# Side-chain replacements in a nanobody against a fungal kinesin light chain

The starting design is a nanobody for which modelling finds no reliable placement on its target, a kinesin light chain (possibly a single domain of it) from an unclassified Pseudogymnoascus. Nothing is measured in a laboratory: both the structures and the effect of each replacement are computer predictions.

Target sequence: MANLAATWSQQGRYNKAEQLELQVLDLQKSVLGEKHPDTILAMANLAATYFVQQRYNEAEKLGVDVLSLYQEVLGDKHPDTISAREILMATYKKLGRYDEAKKLESQS

Starting nanobody: QVQLVESGGALVQPGGSLRLSCAASGFTLGLQDSRWYRQAPGKEREWVAGMYGLAGFPSYEDSVKGRFTISRDDARNTVYLQMNSLKPEDTAVYYCNVYVGRDYWGQGTQVTVSS

Here is the predicted structure of the unmutated complex.
Amino acid sequence: MANLAATWSQQGRYNKAEQLELQVLDLQKSVLGEKHPDTILAMANLAATYFVQQRYNEAEKLGVDVLSLYQEVLGDKHPDTISAREILMATYKKLGRYDEAKKLESQS
Amino acid sequence: QVQLVESGGALVQPGGSLRLSCAASGFTLGLQDSRWYRQAPGKEREWVAGMYGLAGFPSYEDSVKGRFTISRDDARNTVYLQMNSLKPEDTAVYYCNVYVGRDYWGQGTQVTVSS
């Protein structure tokens, strides 16, 4: 009972995080543009939320865009780019796409 | 106002452990990415570890993977860096960083690893 209630409370937090992150992303795209670092950060946070919700296909789709944008805007060695790569690598591993995860690791 | 206060830095011997804390006020840590940086004497500040916002996904610079662990206590609005198997190369001032429309930094806490 306690473990189930804690799990449901945690899932509720993730659902609220997703809702807020979607609203922030939509606003930042319209106000700052798609390539602005704050907009990319909003996308990265949403991808991480999909990952912890175990929505790995959604995390992968967004994570590919996040990594590409961070590489373009900040470069490969920037901490935000590194973090985005690690989330995407973890996502590929959860999807069983180990060759793609290994390819990302070798590119760092 | 946004404030970050680091603590927990100390002098330790190689192989030792320390736990750094970064207490935040004026914003909620769980809504923003939290990062640890370090700066050794005569070197540029370098990223060490980070945690993505609400999801809390951790990431690490290669040289600290497996030795350092970032974590967050949302109730205390604090991010931690557990540092194990410390090496002389880890000697630095450690800084907490968040981005809330701009970068905010703490004043730093000194970690010295020396025999």

Residues are numbered sequentially along each chain, not by an antibody scheme. Each trial modifies the parent, meaning the best design so far, and is compared with it.

## Trial 1: F57I

F57I exchanges an aromatic ring in the binder's CDR2 for a branched aliphatic side chain. F57 has no dependable contacts in the unplaced parent. The variant is predicted to bind worse and is set aside. Its placement is also uncertain, so contacts offer no explanation.

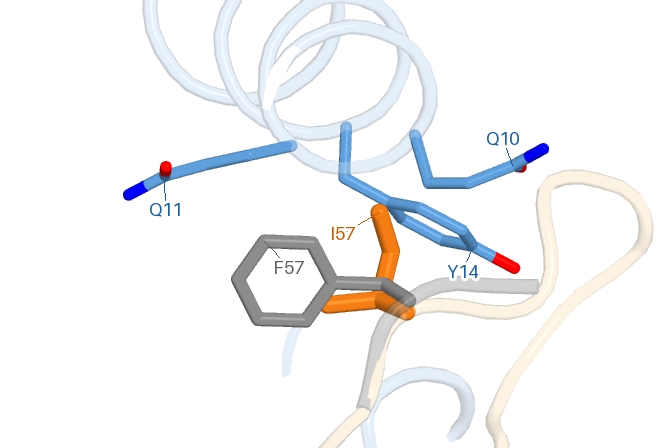
F57I near target Q10, Q11 and Y14, with the parent overlaid on the new pose, the old side chain gray, the new one orange and target residues blue. Each close-up shows one of several predicted models, with close polar atoms joined by dashes; the text follows the consensus of the predictions, so the two can differ.

## Trial 2: R35Y/Y52W

R35Y removes a positive charge from CDR1, and Y52W enlarges a ring in CDR2. Neither original residue has an established partner. Together they give a predicted loss and are dropped. The binder still lacks a settled position, and the two effects cannot be separated.

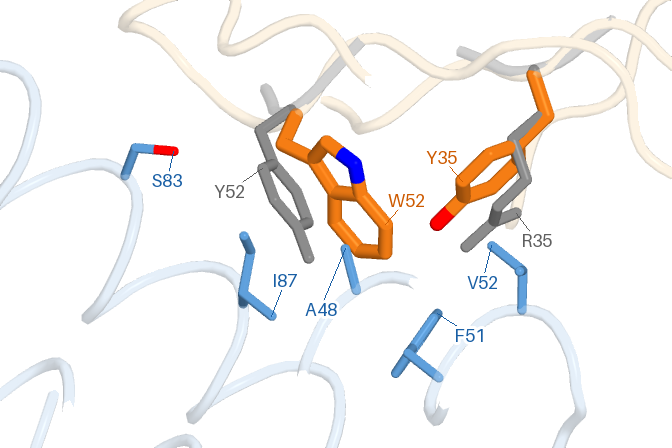
R35Y/Y52W with target A48, F51, V52, S83 and I87, the parent overlaid on the new pose.

## Trial 3: R35N

R35N puts a short, neutral amide in place of the same arginine, whose partners are unknown. This is expected to hurt, so R35 stays. Its length or charge may matter, but there is no trustworthy pose to show how.

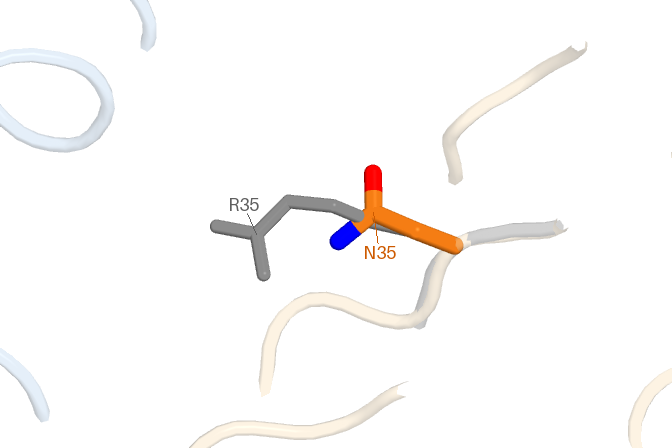
R35N, with the parent overlaid on the new pose and no target residue close enough to draw.

## Trial 4: Y99H

Y99H places a smaller, more polar ring in CDR3, where Y99 has no assignable contacts. Predicted affinity is higher, and the variant becomes the parent. H99 hydrogen-bonds to target D38. Histidine is a suitable donor for a carboxylate, and the bond may help settle the binder at this stage.

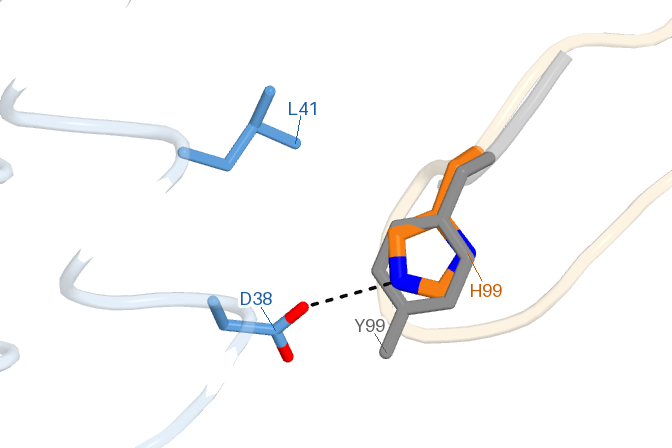
Y99H beside target D38 and L41.

## Trial 5: D33Y

D33Y replaces a CDR1 acid that only grazes target L41 and N45. Predicted binding is essentially unchanged, and the parent is retained. Y33 rests against L41, while binder Y52 gains target A44 and binder D74 forms a salt bridge with target R13. These additions evidently bring no net benefit.

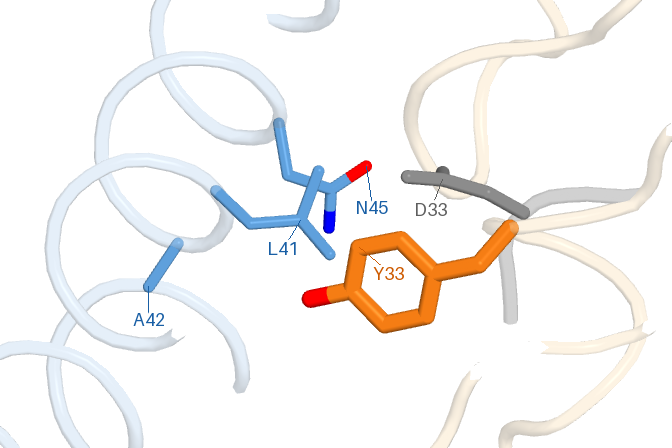
D33Y with target L41, A42 and N45.

## Trial 6: Y52I/F57I

Y52I/F57I turns two CDR2 aromatics into isoleucines. In the parent, Y52 lies against target S83, and F57 covers target F51, E86, I87 and A90. The pair is expected to help and is carried forward.

I52 contacts S83 and I87, and I57 keeps F51, E86 and I87. Binder L54 gains target V52, while binder A55 and S59 lose their packing on V52 and S83, respectively. Compact hydrophobic side chains may fit this helical surface better than rings. F57I alone was a predicted loss in an earlier, unplaced parent, so neither replacement can take sole credit.

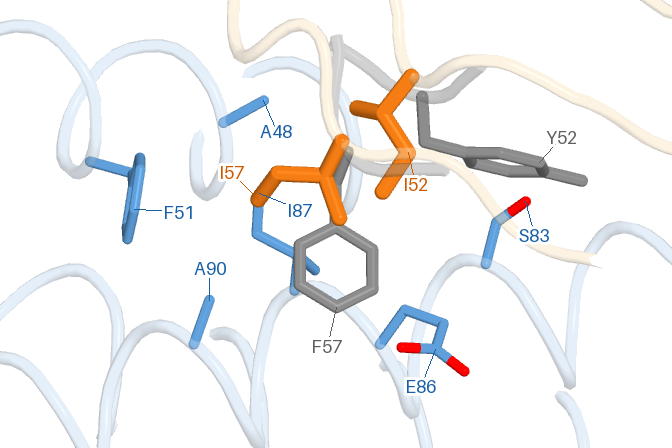
Y52I/F57I with target F51, S83, E86 and I87, the parent overlaid on the new pose.

## Trial 7: I52P

I52P introduces proline where the binder's isoleucine meets target S83 and I87. The result is a predicted loss, and I52 remains. P52 only skims those residues and the binder shifts, bringing its S59 against target I82 and its K65 into a salt bridge with target E86. Proline probably lacks the necessary reach and may also distort the loop.

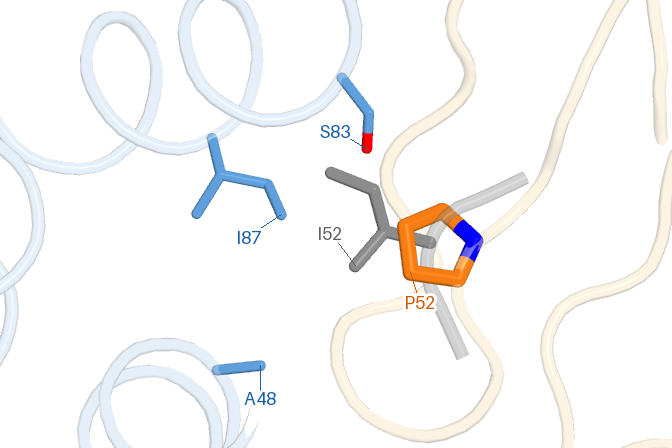
I52P with target A48, S83 and I87.

## Trial 8: H99Y

H99Y restores the original CDR3 tyrosine, in a parent whose H99 only brushes target L41. Predicted affinity is about the same, and H99 is kept. Y99 makes marginal contact with target D38. The earlier advantage of histidine therefore seems to depend on context, fading once CDR2 has changed.

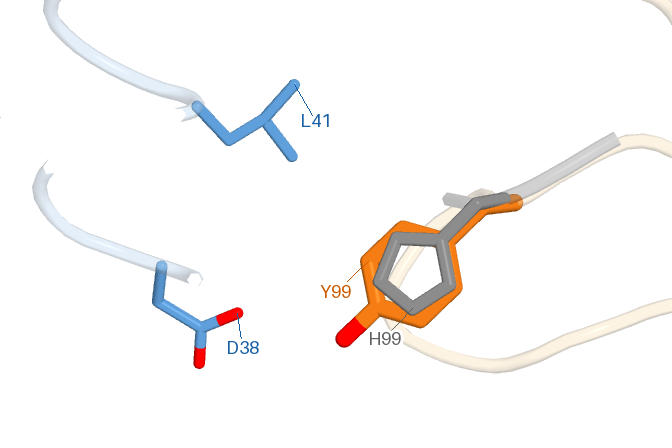
H99Y beside target D38 and L41.

## Trial 9: A55Y

A55Y adds a large ring to CDR2, where alanine lightly touches target F51, V52 and I87. The variant is predicted to bind far worse and is discarded. The binder no longer has a reliable placement, which suggests that there is too little room here for tyrosine.

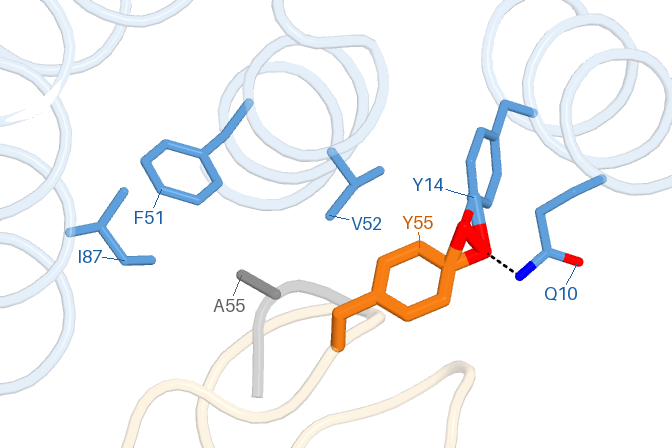
A55Y with target Y14, F51, V52 and I87.

## Trial 10: A55I

A55I is a more modest enlargement of the alanine bordering target F51, V52 and I87. It is expected to hurt, and A55 stays. I55 packs against target A48, F51 and I87, but binder I57 loses F51 and I87. The larger side chain appears to displace its neighbour, consistent with a preference for a small residue at 55.

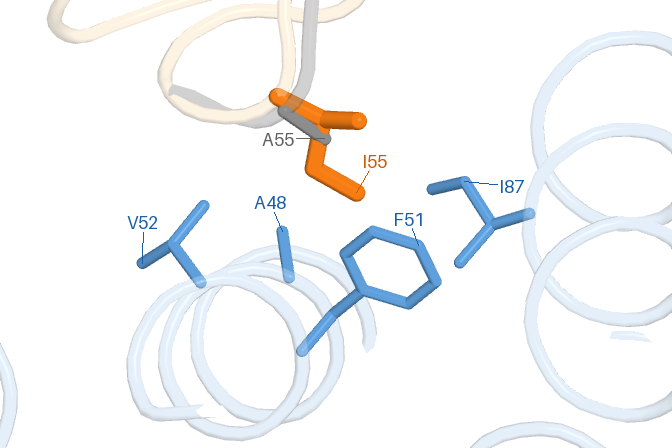
A55I with target A48, F51, V52 and I87.

## Trial 11: D33P

D33P replaces the CDR1 aspartate, now in faint contact with target S83. This is a predicted gain and becomes the parent. P33 sits against target L41, and the pose shifts so that binder A55 meets target A48 and binder S59 meets target I82. Tyrosine also reached L41 and removed the charge, without benefit in an earlier parent, so proline's compact shape or the repositioning may be what counts.

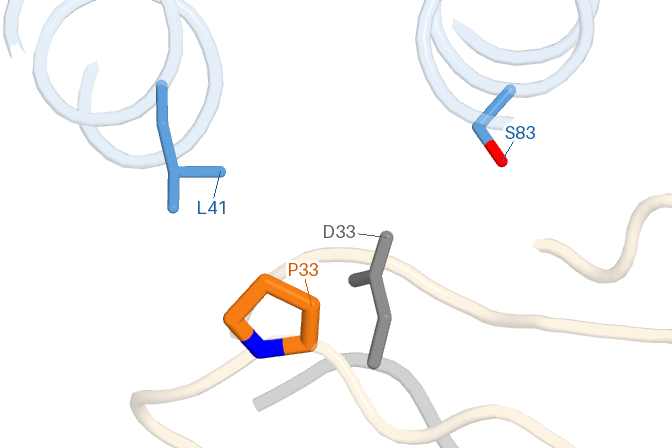
D33P with target L41 and S83.

## Trial 12: I57V

I57V trims one carbon from the binder side chain covering target F51, E86 and I87. Predicted affinity is lower, so I57 is retained. The binder moves, placing V57 against target A48, V52 and I87. The backbone of binder G53 hydrogen-bonds to target N45, and binder L54 reaches target A17 and L20, but binder A55 and S59 lose packing. Valine may be too short to hold the parent's arrangement.

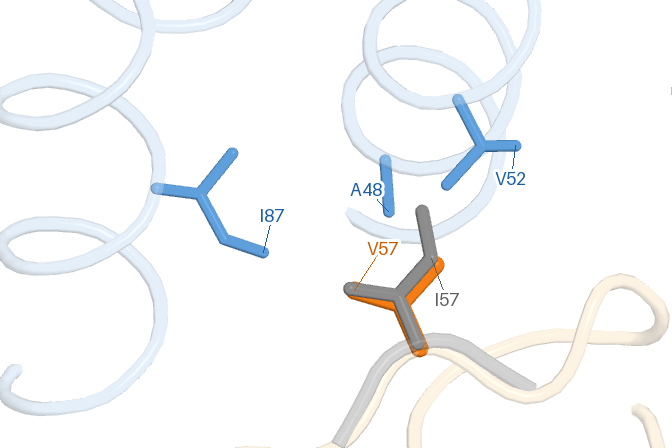
I57V with target A48, V52 and I87, the parent overlaid on the new pose.

## Trial 13: G53M

G53M adds a long side chain to a CDR2 glycine at the fringe of target N45 and A48. A large predicted loss follows, and the variant is dropped. M53 finds no stable partner, while binder I52 and S59 lose their packing on target S83 and I82, respectively. The loop may need glycine's small size or backbone freedom.

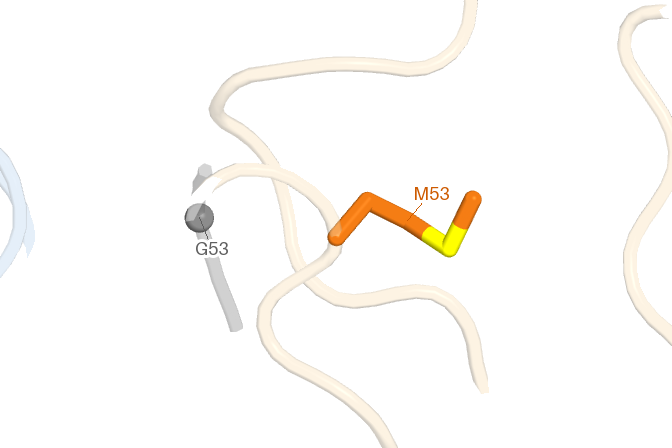
G53M, with the parent overlaid on the new pose and no target residue close enough to draw.

## Trial 14: S59T

S59T adds a methyl group to a CDR2 serine that lies against target I82 and S83 and hydrogen-bonds to S83. The variant is predicted to bind much worse, and S59 stays. T59 contacts S83 and E86 but lacks both the hydrogen bond and the I82 contact, and binder I57 loses E86. The branch probably prevents the hydroxyl from taking up its bonding position.

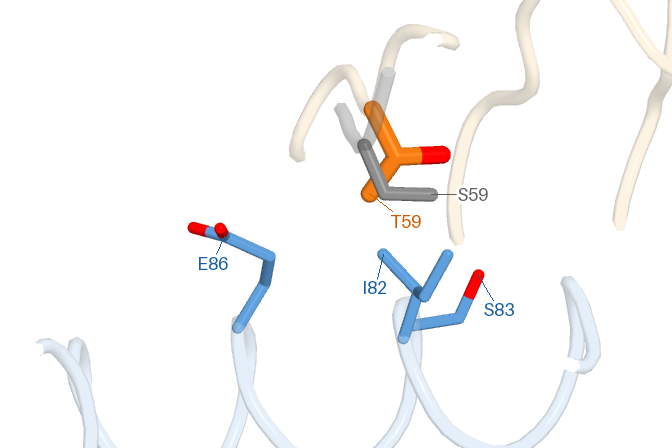
S59T with target I82, S83 and E86.

## Trial 15: P33R

P33R puts a long, positive side chain in place of the CDR1 proline resting on target L41. It is expected to help and is adopted. R33 keeps L41, packs against target D80 and forms a salt bridge with it. Binder I52 also gains target N45, and binder I57 gains target A90. Arginine likely suits this spot because its aliphatic stem can cover the leucine while its tip reaches the acid.

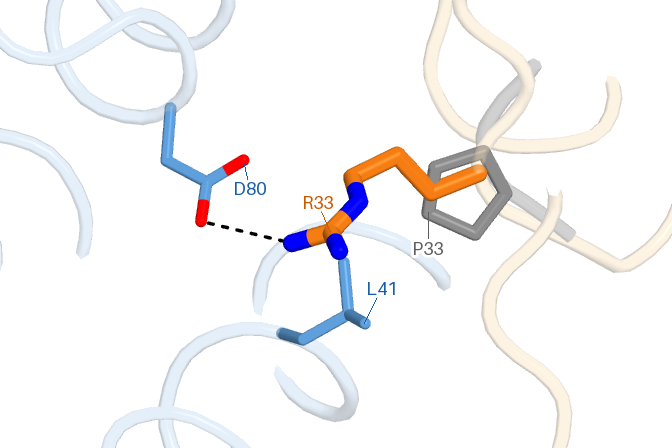
P33R with target L41 and D80.

## Trial 16: G53P

G53P constrains the CDR2 backbone where glycine skirts target N45 and A48. Predicted affinity is much lower, and G53 is kept. P53 touches the same residues just as lightly. Binder R33 trades its D80 salt bridge for hydrogen bonds to target N45 and S83, and binder I52 exchanges target A44 for I87. Taken with G53M, this suggests that glycine permits a loop shape on which nearby contacts depend.

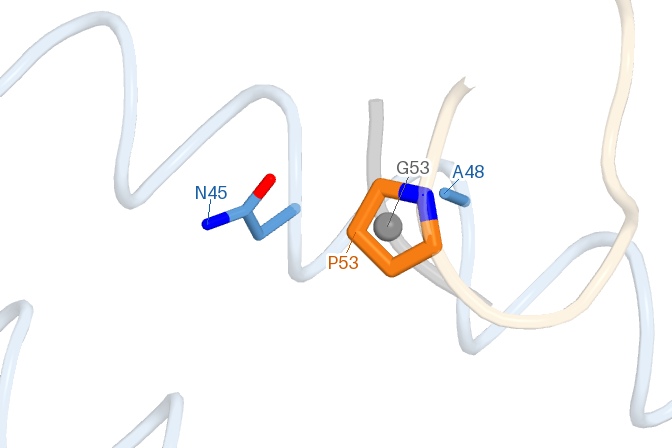
G53P with target N45 and A48.

## Trial 17: I52T/S59N

I52T/S59N alters two CDR2 residues: I52 contacts target L41, A44, N45 and S83, while S59 contacts target I82 and hydrogen-bonds to S83. The combination gives a large predicted loss and is not kept.

T52 packs only against target A48. N59 still touches S83 but hydrogen-bonds to the backbone of target P79 instead. Binder L54 leaves target Y14, T49 and V52 for A17. Reduced hydrophobic coverage and the redirected hydrogen bond are both plausible causes, and this trial cannot distinguish them.

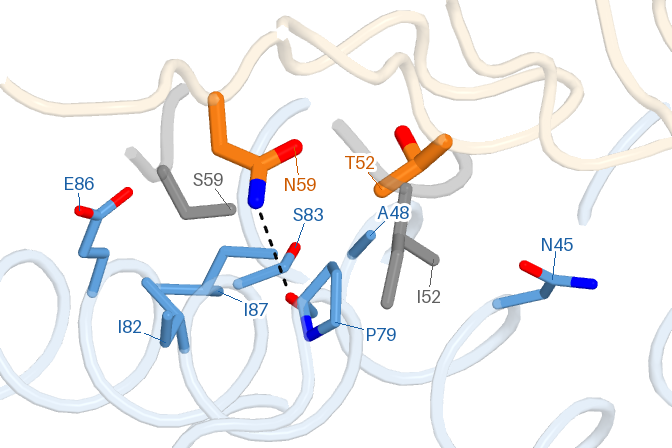
I52T/S59N with target N45, A48, P79, I82 and S83.

## Trial 18: P58G

P58G frees the CDR2 backbone between binder I57 and S59, where proline makes only glancing contact with target E86. The variant is predicted to bind better and becomes the parent. G58 is equally peripheral, and binder L54 loses target T49, so the contacts do not explain the gain. Added flexibility may let the flanking residues settle more comfortably.

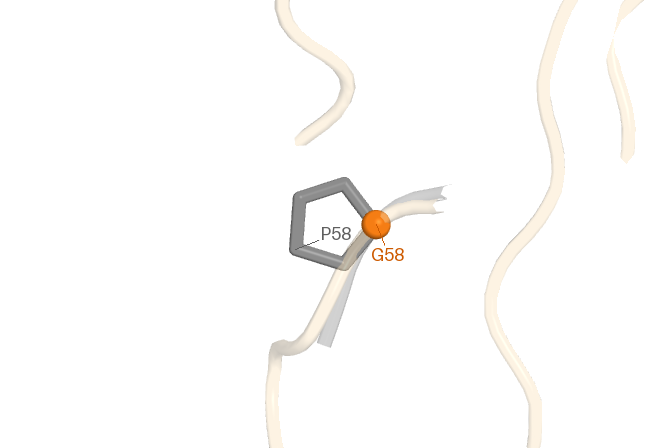
P58G, with no target residue close enough to draw.

## Trial 19: H99K

H99K introduces a positive charge in CDR3, where histidine now lies against target L41. Predicted binding stays level, and the parent stands. K99 keeps L41 and forms a salt bridge with target D38. Binder R35, L54 and S59 gain packing on target P79, T49 and E86, respectively. The cost of removing water from the charged groups may offset the new attraction.

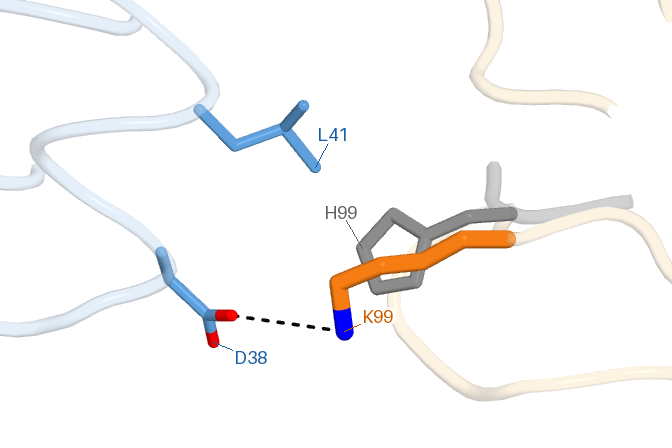
H99K beside target D38 and L41.

## The final design

The best design is the trial 18 variant, which carries D33R/Y52I/F57I/P58G/Y99H relative to the start. It is predicted to bind far better than the starting nanobody, and its interface is modelled with confidence.

Final nanobody: QVQLVESGGALVQPGGSLRLSCAASGFTLGLQRSRWYRQAPGKEREWVAGMIGLAGIGSYEDSVKGRFTISRDDARNTVYLQMNSLKPEDTAVYYCNVHVGRDYWGQGTQVTVSS

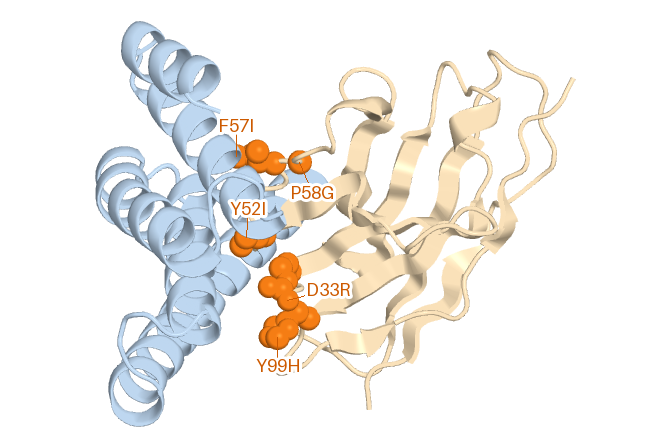
The final complex, with the target pale blue, the binder pale orange and side chains that differ from the start as orange spheres.

## What the predictions favor on this target

The predictions favor a compact, hydrophobic CDR2 laid across the target's helices. Binder I52 covers target L41, A44 and S83, and binder I57 covers F51, E86, I87 and A90. Between them, binder L54 meets target Y14 and V52, and binder A55 fits against A48 and F51. Position 59 favors serine, which hydrogen-bonds to target S83 beside I82, and positions 53 and 58 favor glycine.

Complementary charges surround this core. Binder R33 and R35 pair with target D80, with R33 also covering L41. In the framework, K65 pairs with target E86, D74 pairs with target R13, and W47 packs against target P79 and I82, although these three positions are never varied. Position 99, beside target L41 and D38, tolerates histidine, tyrosine or lysine in the later parents.

The changes to avoid are bulk at 55, a side chain at 53, a larger residue at 59, proline at 52, valine at 57 and, more tentatively, loss of R35. Added contacts alone do not ensure a predicted gain, particularly when they displace the existing CDR2 packing.